# Minibinder variants against an FCD domain-containing protein

Target, an FCD domain-containing protein: MPSITVEDYHHFENNIYLPMLIKILEKDVELINRLTFKLHRPYLKVVDNALELIRKDLKQSDIYLIRFHMRLIKDKLENGNIEYTYISSGYEERHALISTQLKGKTEELMTAYLYKK

Starting minibinder: FELMWRKTLQFAKEGVSLLASLNLSNIDKGDIAFLFGHEILKLINAGEEVTSDALYKNVSRGWPKKTADEIIEVFDENYDKFVSIMRRLAREN

Structure prediction before any mutation:
């Protein structure tokens, strides 16, 4: 029975969280550039490296979803929660995420990318 | 679906040379050409106009804004060539 694999979930999750991380980190670069830190270039290097890795991973996940004819649909619910639908070859799974779950996972991934070499 | 995948790959093979002016790796240029092919074929099959705005969504996710803008500029400079490749491929069986 074709189902959504662990690898498939990974790429769906990248399509959810990595665009959010890019927006957050791009805003952080703007803020760092406006601060009066005496030496802020090392902080910018850390964030720029994370952005490079995030964009690379997001691109690979975009291509993965295209290659396997998979789609991600995002719907904002009335209560402010977000529902994601993972679609693969006519099979669907629906996932409702509350804001604290979204924030928690986003912070976990942000930490991981900031510490990568 | 497999037929669309083959057309997208063939588009990337034929169109990657049109990206030669970009200061990017060959892997990046291949990825860009693949993403162009995918979006252009989708628009052609839907009967919609091929626009660079439609391509920008995928490009802006994988490259920073300055680079994404340069990529789209190269697409616009070679619009007729890119679109004619995929229109030919879309007609083939």
């Amino acid at each position: 029975m074709p189902s959504i694999t662990v690898e498939d979930y990974h790429h769906f999750e990248n399509n959810i969280y990595l665009p959010m991380l890019i927006k957050i980190l791009e805003k952080d670069v703007e803020l760092i550039n406006r601060l009066t830190f005496k030496l802020h270039r090392p902080y910018l290097k850390v964030v720029d490296n994370a952005l490079e890795l995030i964009r690379k991973d997001l691109k690979q996940s975009d291509i993965y979803l295209i290659r396997f004819h998979m789609r991600l649909i995002k719907d904002k619910l009335e209560n402010g929660n977000i529902e994601y639908t993972y679609i693969s070859s006519g099979y669907e799974e629906r996932h409702a995420l509350i804001s604290t779950q979204l924030k928690g996972k986003t912070e976990e991934l942000m930490t991981a990318y900031l510490y990568k070499k | 679906f497999e037929l669309m995948w083959r057309k997208t790959l063939q588009f990337a093979k034929e169109g990657v040379s049109l990206l030669a002016s970009l200061n990017l790796s060959n892997i990046d240029k291949g990825d860009i050409a693949f993403l162009f092919g995918h979006e252009i074929l989708k628009l052609i099959n839907a009967g919609e106009e091929v626009t660079s705005d439609a391509l920008y969504k995928n490009v802006s996710r994988g490259w920073p804004k300055k680079t994404a803008d340069e990529i789209i500029e190269v697409f616009d400079e070679n619009y007729d060539k890119f679109v004619s490749i995929m229109r030919r491929l879309a007609r083939e069986n």

All structures and outcomes here are model predictions, not experimental results.

## Helix 2, helix 3 and the adjoining loop around target Lys59

The first variant carries D31S. In the starting design, binder Asp31 on helix 2 forms a salt bridge with target Lys59 and rests against target Lys59 and Ile63. Following D31S, predicted binding is greatly reduced, and the starting design remains the parent. The variant has no reliable placement on the target. Serine is short and neutral, so the likely cause is the loss of a charged partner for the lysine.

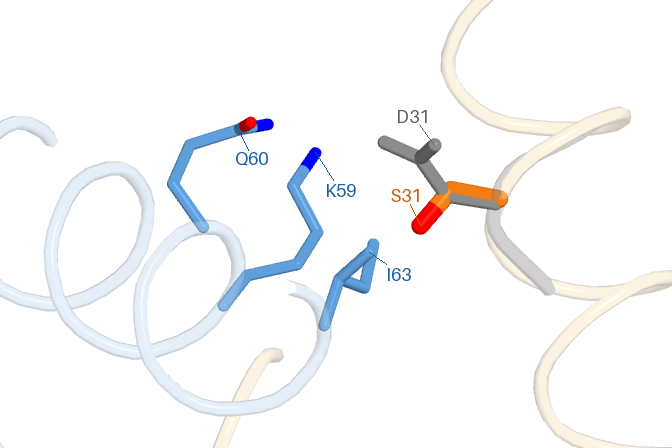
D31S overlaid on the parent's pose, with the old side chain in gray, the new one in orange, and target Lys59, Gln60 and Ile63 in blue. Dashes in these pictures mark polar contacts in a single prediction; the discussion ignores those that don't recur across predictions.

G62Y changes a helix 3 glycine that only grazes target Arg55 and Lys59. With G62Y in place, the binder is predicted to bind far better, and this variant becomes the parent. Binder Tyr62 lies against target Leu58, Lys59 and Asp62 and hydrogen-bonds to that aspartate. Elsewhere, binder Phe1 gains a backbone hydrogen bond to target His69, while binder Arg61 loses its hydrogen bond to target Asn15. The gain probably comes from a ring that covers nonpolar surface left open by glycine while offering a polar group to the aspartate.

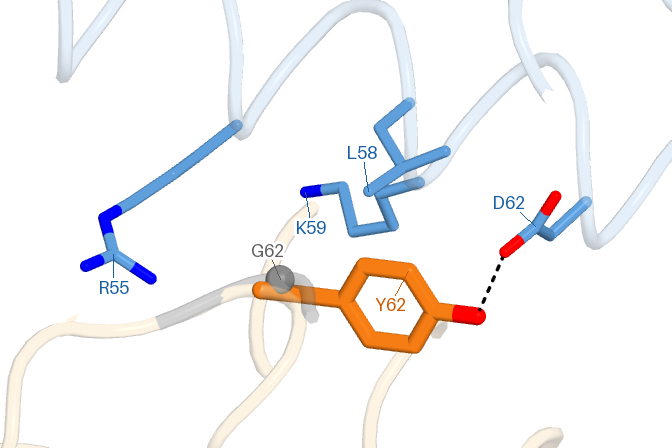
G62Y with target Arg55, Leu58, Lys59 and Asp62.

W63Y alters the loop after helix 3, where binder Trp63 leans on target Lys59. In terms of predicted binding, W63Y is an improvement over the parent, and it is carried forward. Tyr63 keeps the packing and adds a hydrogen bond to the lysine, which binder Leu35 now touches too. Binder Ser60 and Arg61 lose backbone hydrogen bonds to target Arg55, but a closer fit around the lysine seems to outweigh this.

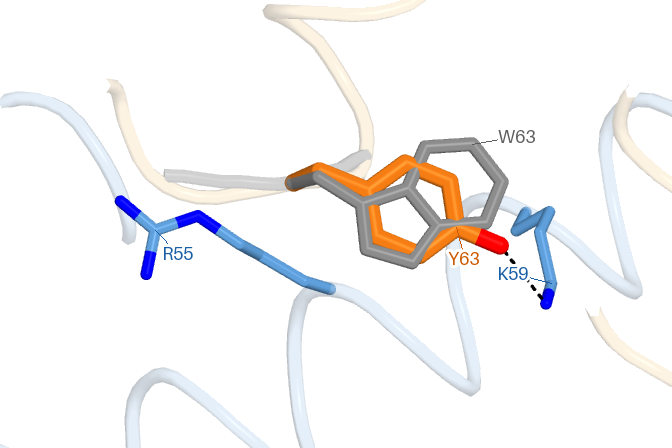
W63Y with target Arg55 and Lys59.

D31R reverses the charge of binder Asp31, which in this parent hydrogen-bonds to target Gln60 as well as pairing with target Lys59 and touching target Ile63. The predicted consequence is greatly weakened binding, and the parent is kept. No dependable bound arrangement emerges. Arginine presumably puts a bulky positive group beside the lysine, replacing attraction with repulsion.

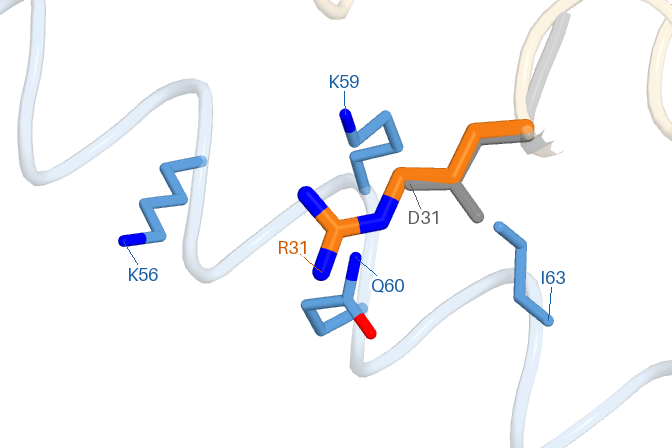
D31R overlaid on the parent's pose, with target Lys56, Lys59, Gln60 and Ile63.

D28Y replaces binder Asp28, which sits about a turn earlier on helix 2 and also forms a salt bridge with target Lys59. Following D28Y, modelled binding drops sharply, so the mutation is set aside. Tyr28 hardly reaches the lysine. A neutral ring apparently cannot stand in for the carboxylate here.

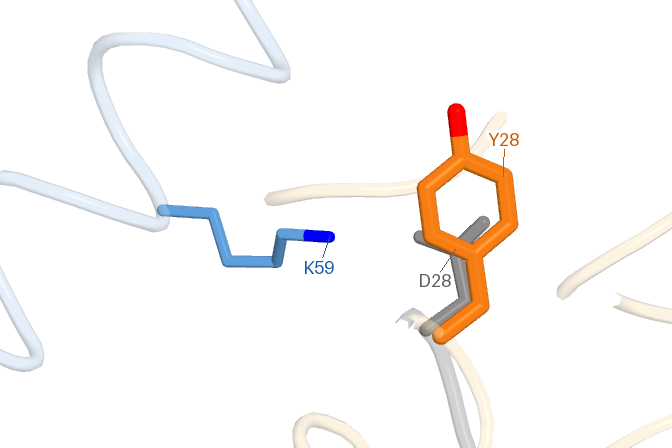
D28Y with target Lys59.

R61M changes binder Arg61 on helix 3, which contacts target Leu58 and forms a salt bridge with target Asp62. With R61M in place, the binder is expected to bind about as well as before, and the parent keeps arginine. Met61 gives up the salt bridge but packs against target Pro19 and Leu58, and both it and binder Ser60 make backbone hydrogen bonds to target Arg55. These contacts may offset the lost charge pair.

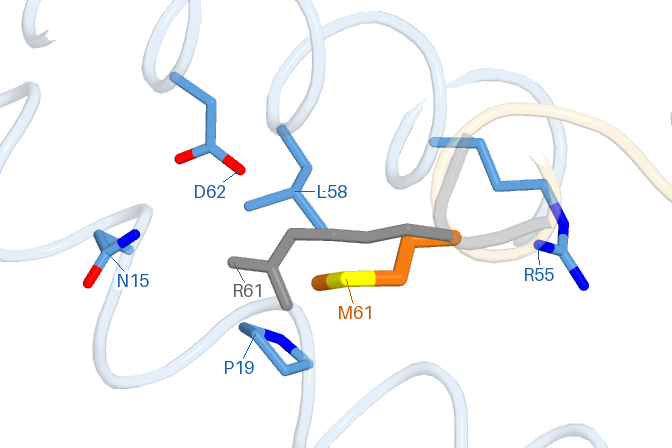
R61M with target Asn15, Pro19, Arg55, Leu58 and Asp62.

D28N swaps the binder's Asp28 carboxylate, paired with target Lys59, for an amide. For predicted binding, this is a step backward from the parent, which is retained. Asn28 makes no lasting contact with the target. Because asparagine is nearly the same size and shape as aspartate, the result suggests that the negative charge itself matters.

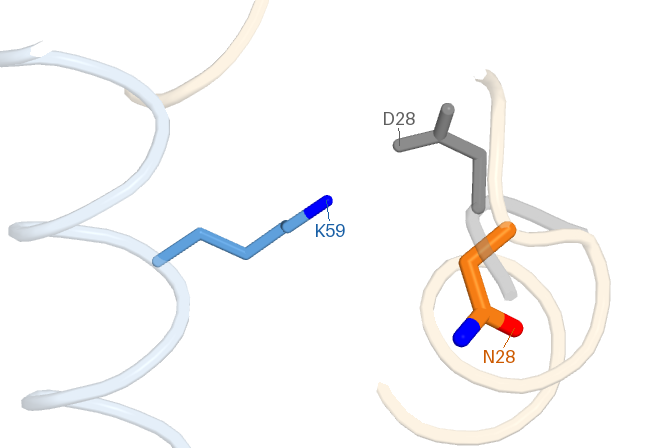
D28N with target Lys59.

Y63S removes the ring of binder Tyr63, the loop residue that packs against and hydrogen-bonds to target Lys59. The computed consequence is weakened binding, so tyrosine stays. Ser63 loses those contacts and merely brushes target Arg55. A hydroxyl alone seems insufficient without a ring to supply reach and packing surface.

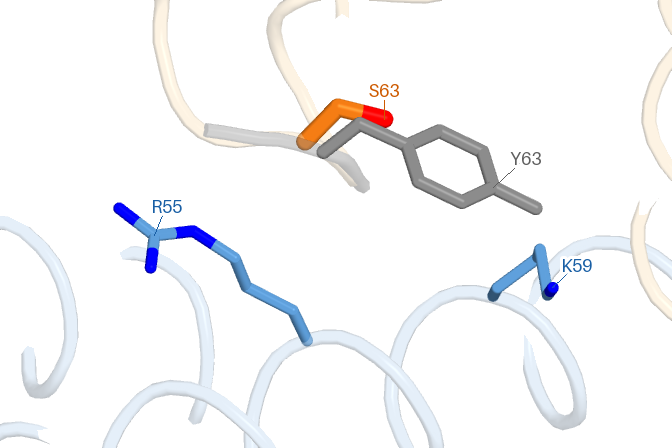
Y63S with target Arg55 and Lys59.

The next variant combines D31E and R61V. Binder Asp31 contacts target Lys59, Gln60 and Ile63, while binder Arg61 contacts target Leu58 and Asp62. Following these mutations, predicted binding is much reduced, and neither is kept. The binder cannot be placed with confidence. Glutamate keeps the charge but may be too long, and valine is short, uncharged and poorly suited to helices. Either mutation or both could be responsible.

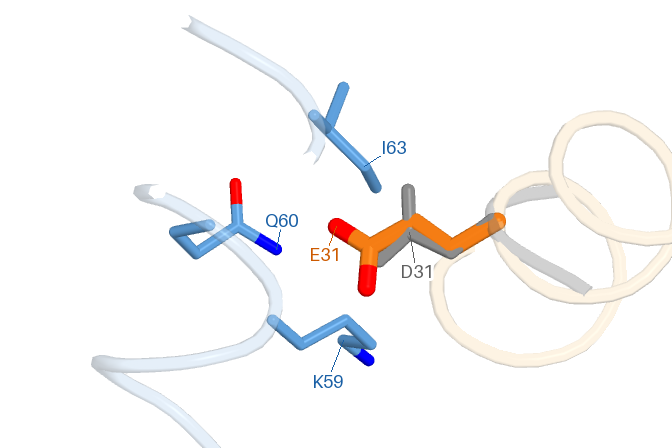
D31E overlaid on the parent's pose, with target Lys59, Gln60 and Ile63.

## Helices 1 and 2 along the target helix

H38N lies farther along helix 2, where binder His38 rests on target Ile66. With H38N in place, the binder is predicted to bind about the same, and the parent is unchanged. Asn38 still touches the isoleucine, which suggests that this contact does not need an imidazole ring.

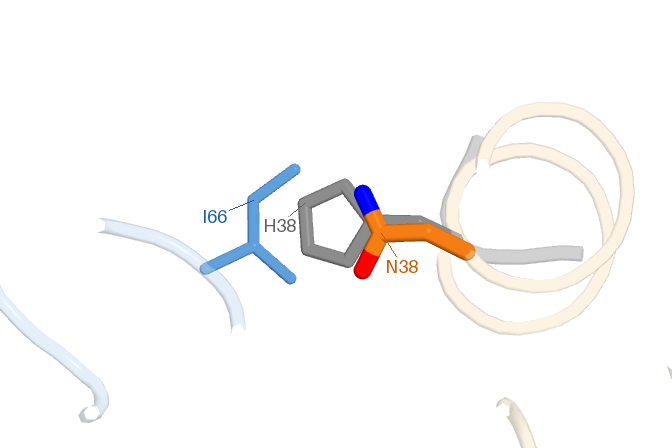
H38N with target Ile66.

T8I changes binder Thr8, a helix 1 residue with no persistent target contact. In terms of modelled binding, it is neither a gain nor a loss, and it is not carried forward. Ile8 also stays clear of the target, so its extra nonpolar surface probably has nothing to cover there. Binder Arg61 loses its packing against target Leu58, at no evident cost.

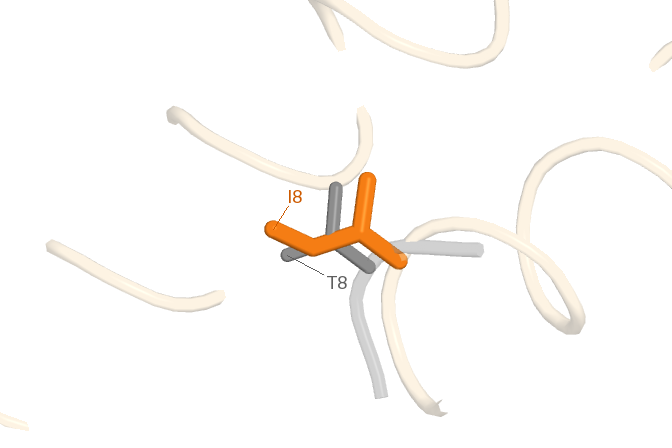
T8I, with no target residue near enough to be drawn.

W5F shrinks binder Trp5, which extends from helix 1 to lie against target Arg67. The predicted consequence is roughly preserved binding, and the parent stays. Phe5 packs against the same arginine, so the larger indole and its NH group appear dispensable.

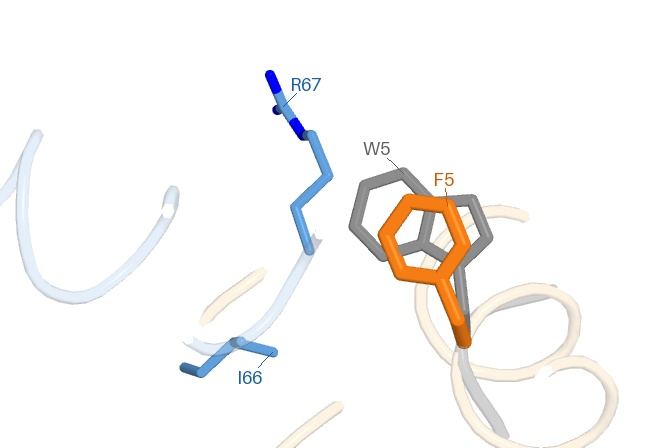
W5F with target Ile66 and Arg67.

D28W puts tryptophan in place of binder Asp28, the helix 2 residue salt-bridged to target Lys59. Following D28W, computed binding falls steeply, and aspartate is retained. Trp28 makes only glancing contact with the lysine, and binder Leu35 no longer packs against it. Both aromatics tried here cost more than asparagine, which suggests that bulk adds a penalty on top of the lost charge.

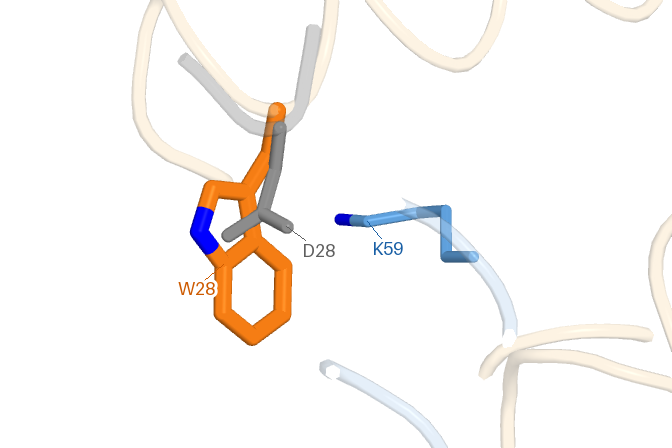
D28W with target Lys59.

W5Y places a phenol ring where binder Trp5 meets target Arg67. With W5Y in place, expected binding is about the same, and the parent again stays. Tyr5 keeps the contact, and its hydroxyl seems to bring no advantage over the other aromatics.

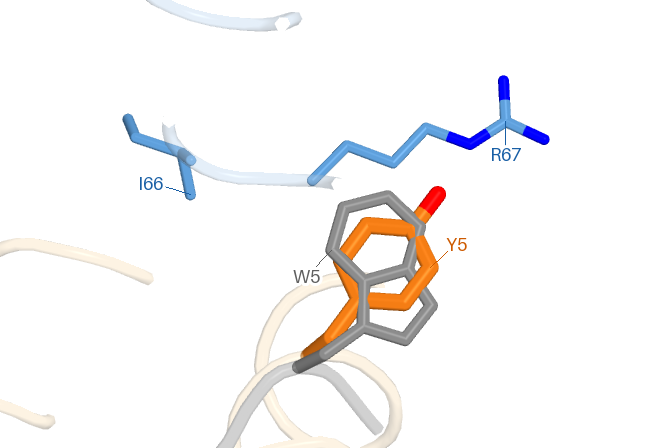
W5Y with target Ile66 and Arg67.

## The N-terminus and helices 3 and 4

F1D and K66E come together in one variant. Binder Phe1 lies against target His69, while binder Lys66 on helix 4 has no stable target contact. In terms of predicted binding, the pair is about level with the parent and is not adopted. Asp1 makes a backbone hydrogen bond to the histidine, and Glu66 remains off the interface. The N-terminal ring looks dispensable, although opposing effects of the two mutations cannot be excluded.

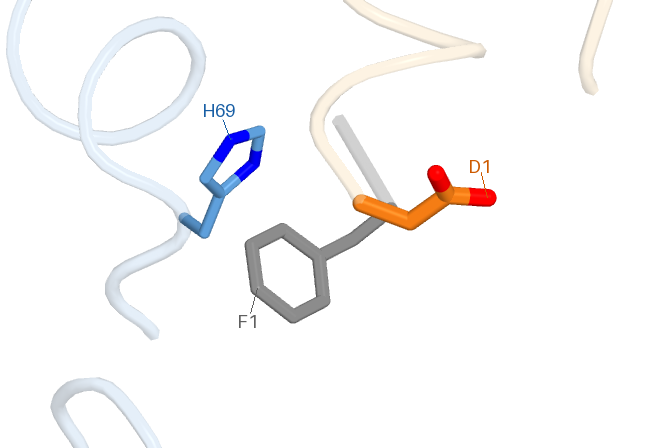
F1D with target His69.

Another variant pairs F1S with W5L, replacing the binder aromatics that rest on target His69 and Arg67, respectively. The predicted consequence is strengthened binding, and this variant becomes the parent. Ser1 scarcely touches the histidine, but Leu5 packs against both target residues, and binder Glu2 gains a hydrogen bond to target His69. Smaller side chains may let the start of helix 1 settle more snugly. Neither mutation is tested alone, so the credit belongs to the pair.

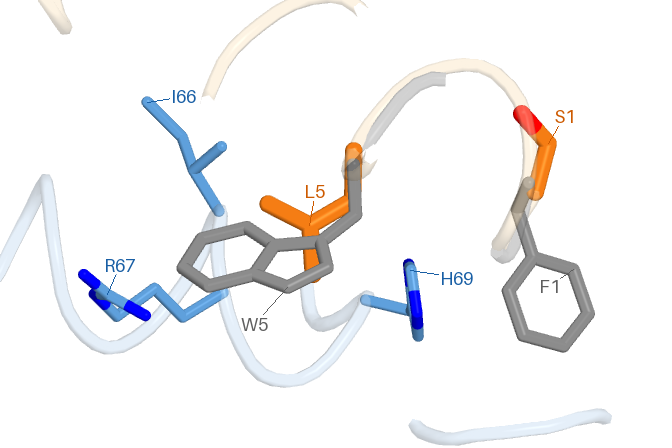
F1S and W5L with target Ile66, Arg67 and His69.

R61T and Y62E change neighbours on helix 3. Binder Arg61 touches target Leu58 and pairs with target Asp62, while binder Tyr62 covers target Leu58, Lys59 and Asp62 and hydrogen-bonds to the aspartate. Following these mutations, predicted binding is greatly reduced, and the parent is kept. The variant finds no convincing position on the target. Losing the ring and the salt bridge while putting a negative charge near the aspartate is a plausible cause, though the two mutations' effects cannot be separated.

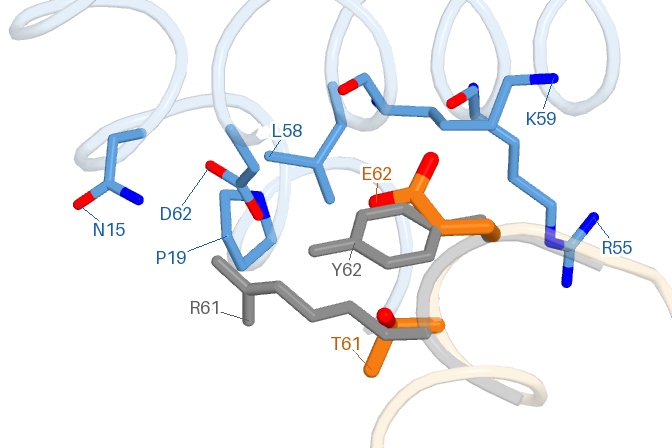
R61T and Y62E overlaid on the parent's pose, with target Asn15, Pro19, Arg55, Leu58, Lys59 and Asp62.

## The whole interface

The best variant carries F1S, W5L, G62Y and W63Y. It is predicted to bind far better than the starting design, and its interface is modelled with confidence.

Final sequence: SELMLRKTLQFAKEGVSLLASLNLSNIDKGDIAFLFGHEILKLINAGEEVTSDALYKNVSRYYPKKTADEIIEVFDENYDKFVSIMRRLAREN

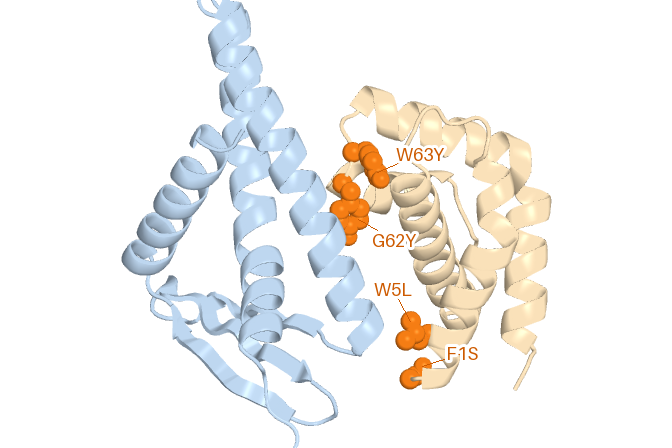
The final complex, with the target in pale blue, the binder in pale orange, and the side chains that differ from the start as orange spheres.

The predictions favor a binder that surrounds target Lys59 with negative charge and packing surface. Binder Asp28 and Asp31 supply the salt bridges, and every variant that alters either fares worse. Tyrosine is favored at binder position 62, where it covers target Leu58 and Lys59 and hydrogen-bonds to target Asp62. At binder position 63, tyrosine hydrogen-bonds to the lysine and outperforms both tryptophan and serine. Binder Phe34 and Leu35 add nonpolar contact around target Ile63, and binder Pro64 rests on target Arg55, though none of these is varied.

Other positions are more tolerant. Binder position 61 accepts a long side chain, either arginine or methionine, and position 38 accepts histidine or asparagine. Near target Arg67 and His69, the aromatics tried at binder position 5 are about equivalent, while Leu5 together with Ser1 is preferred.

The predictions disfavor neutral residues at binder position 28, especially bulky aromatics, as well as serine or arginine at 31 and very small residues at 62 or 63. The combinations D31E with R61V and R61T with Y62E are also best avoided.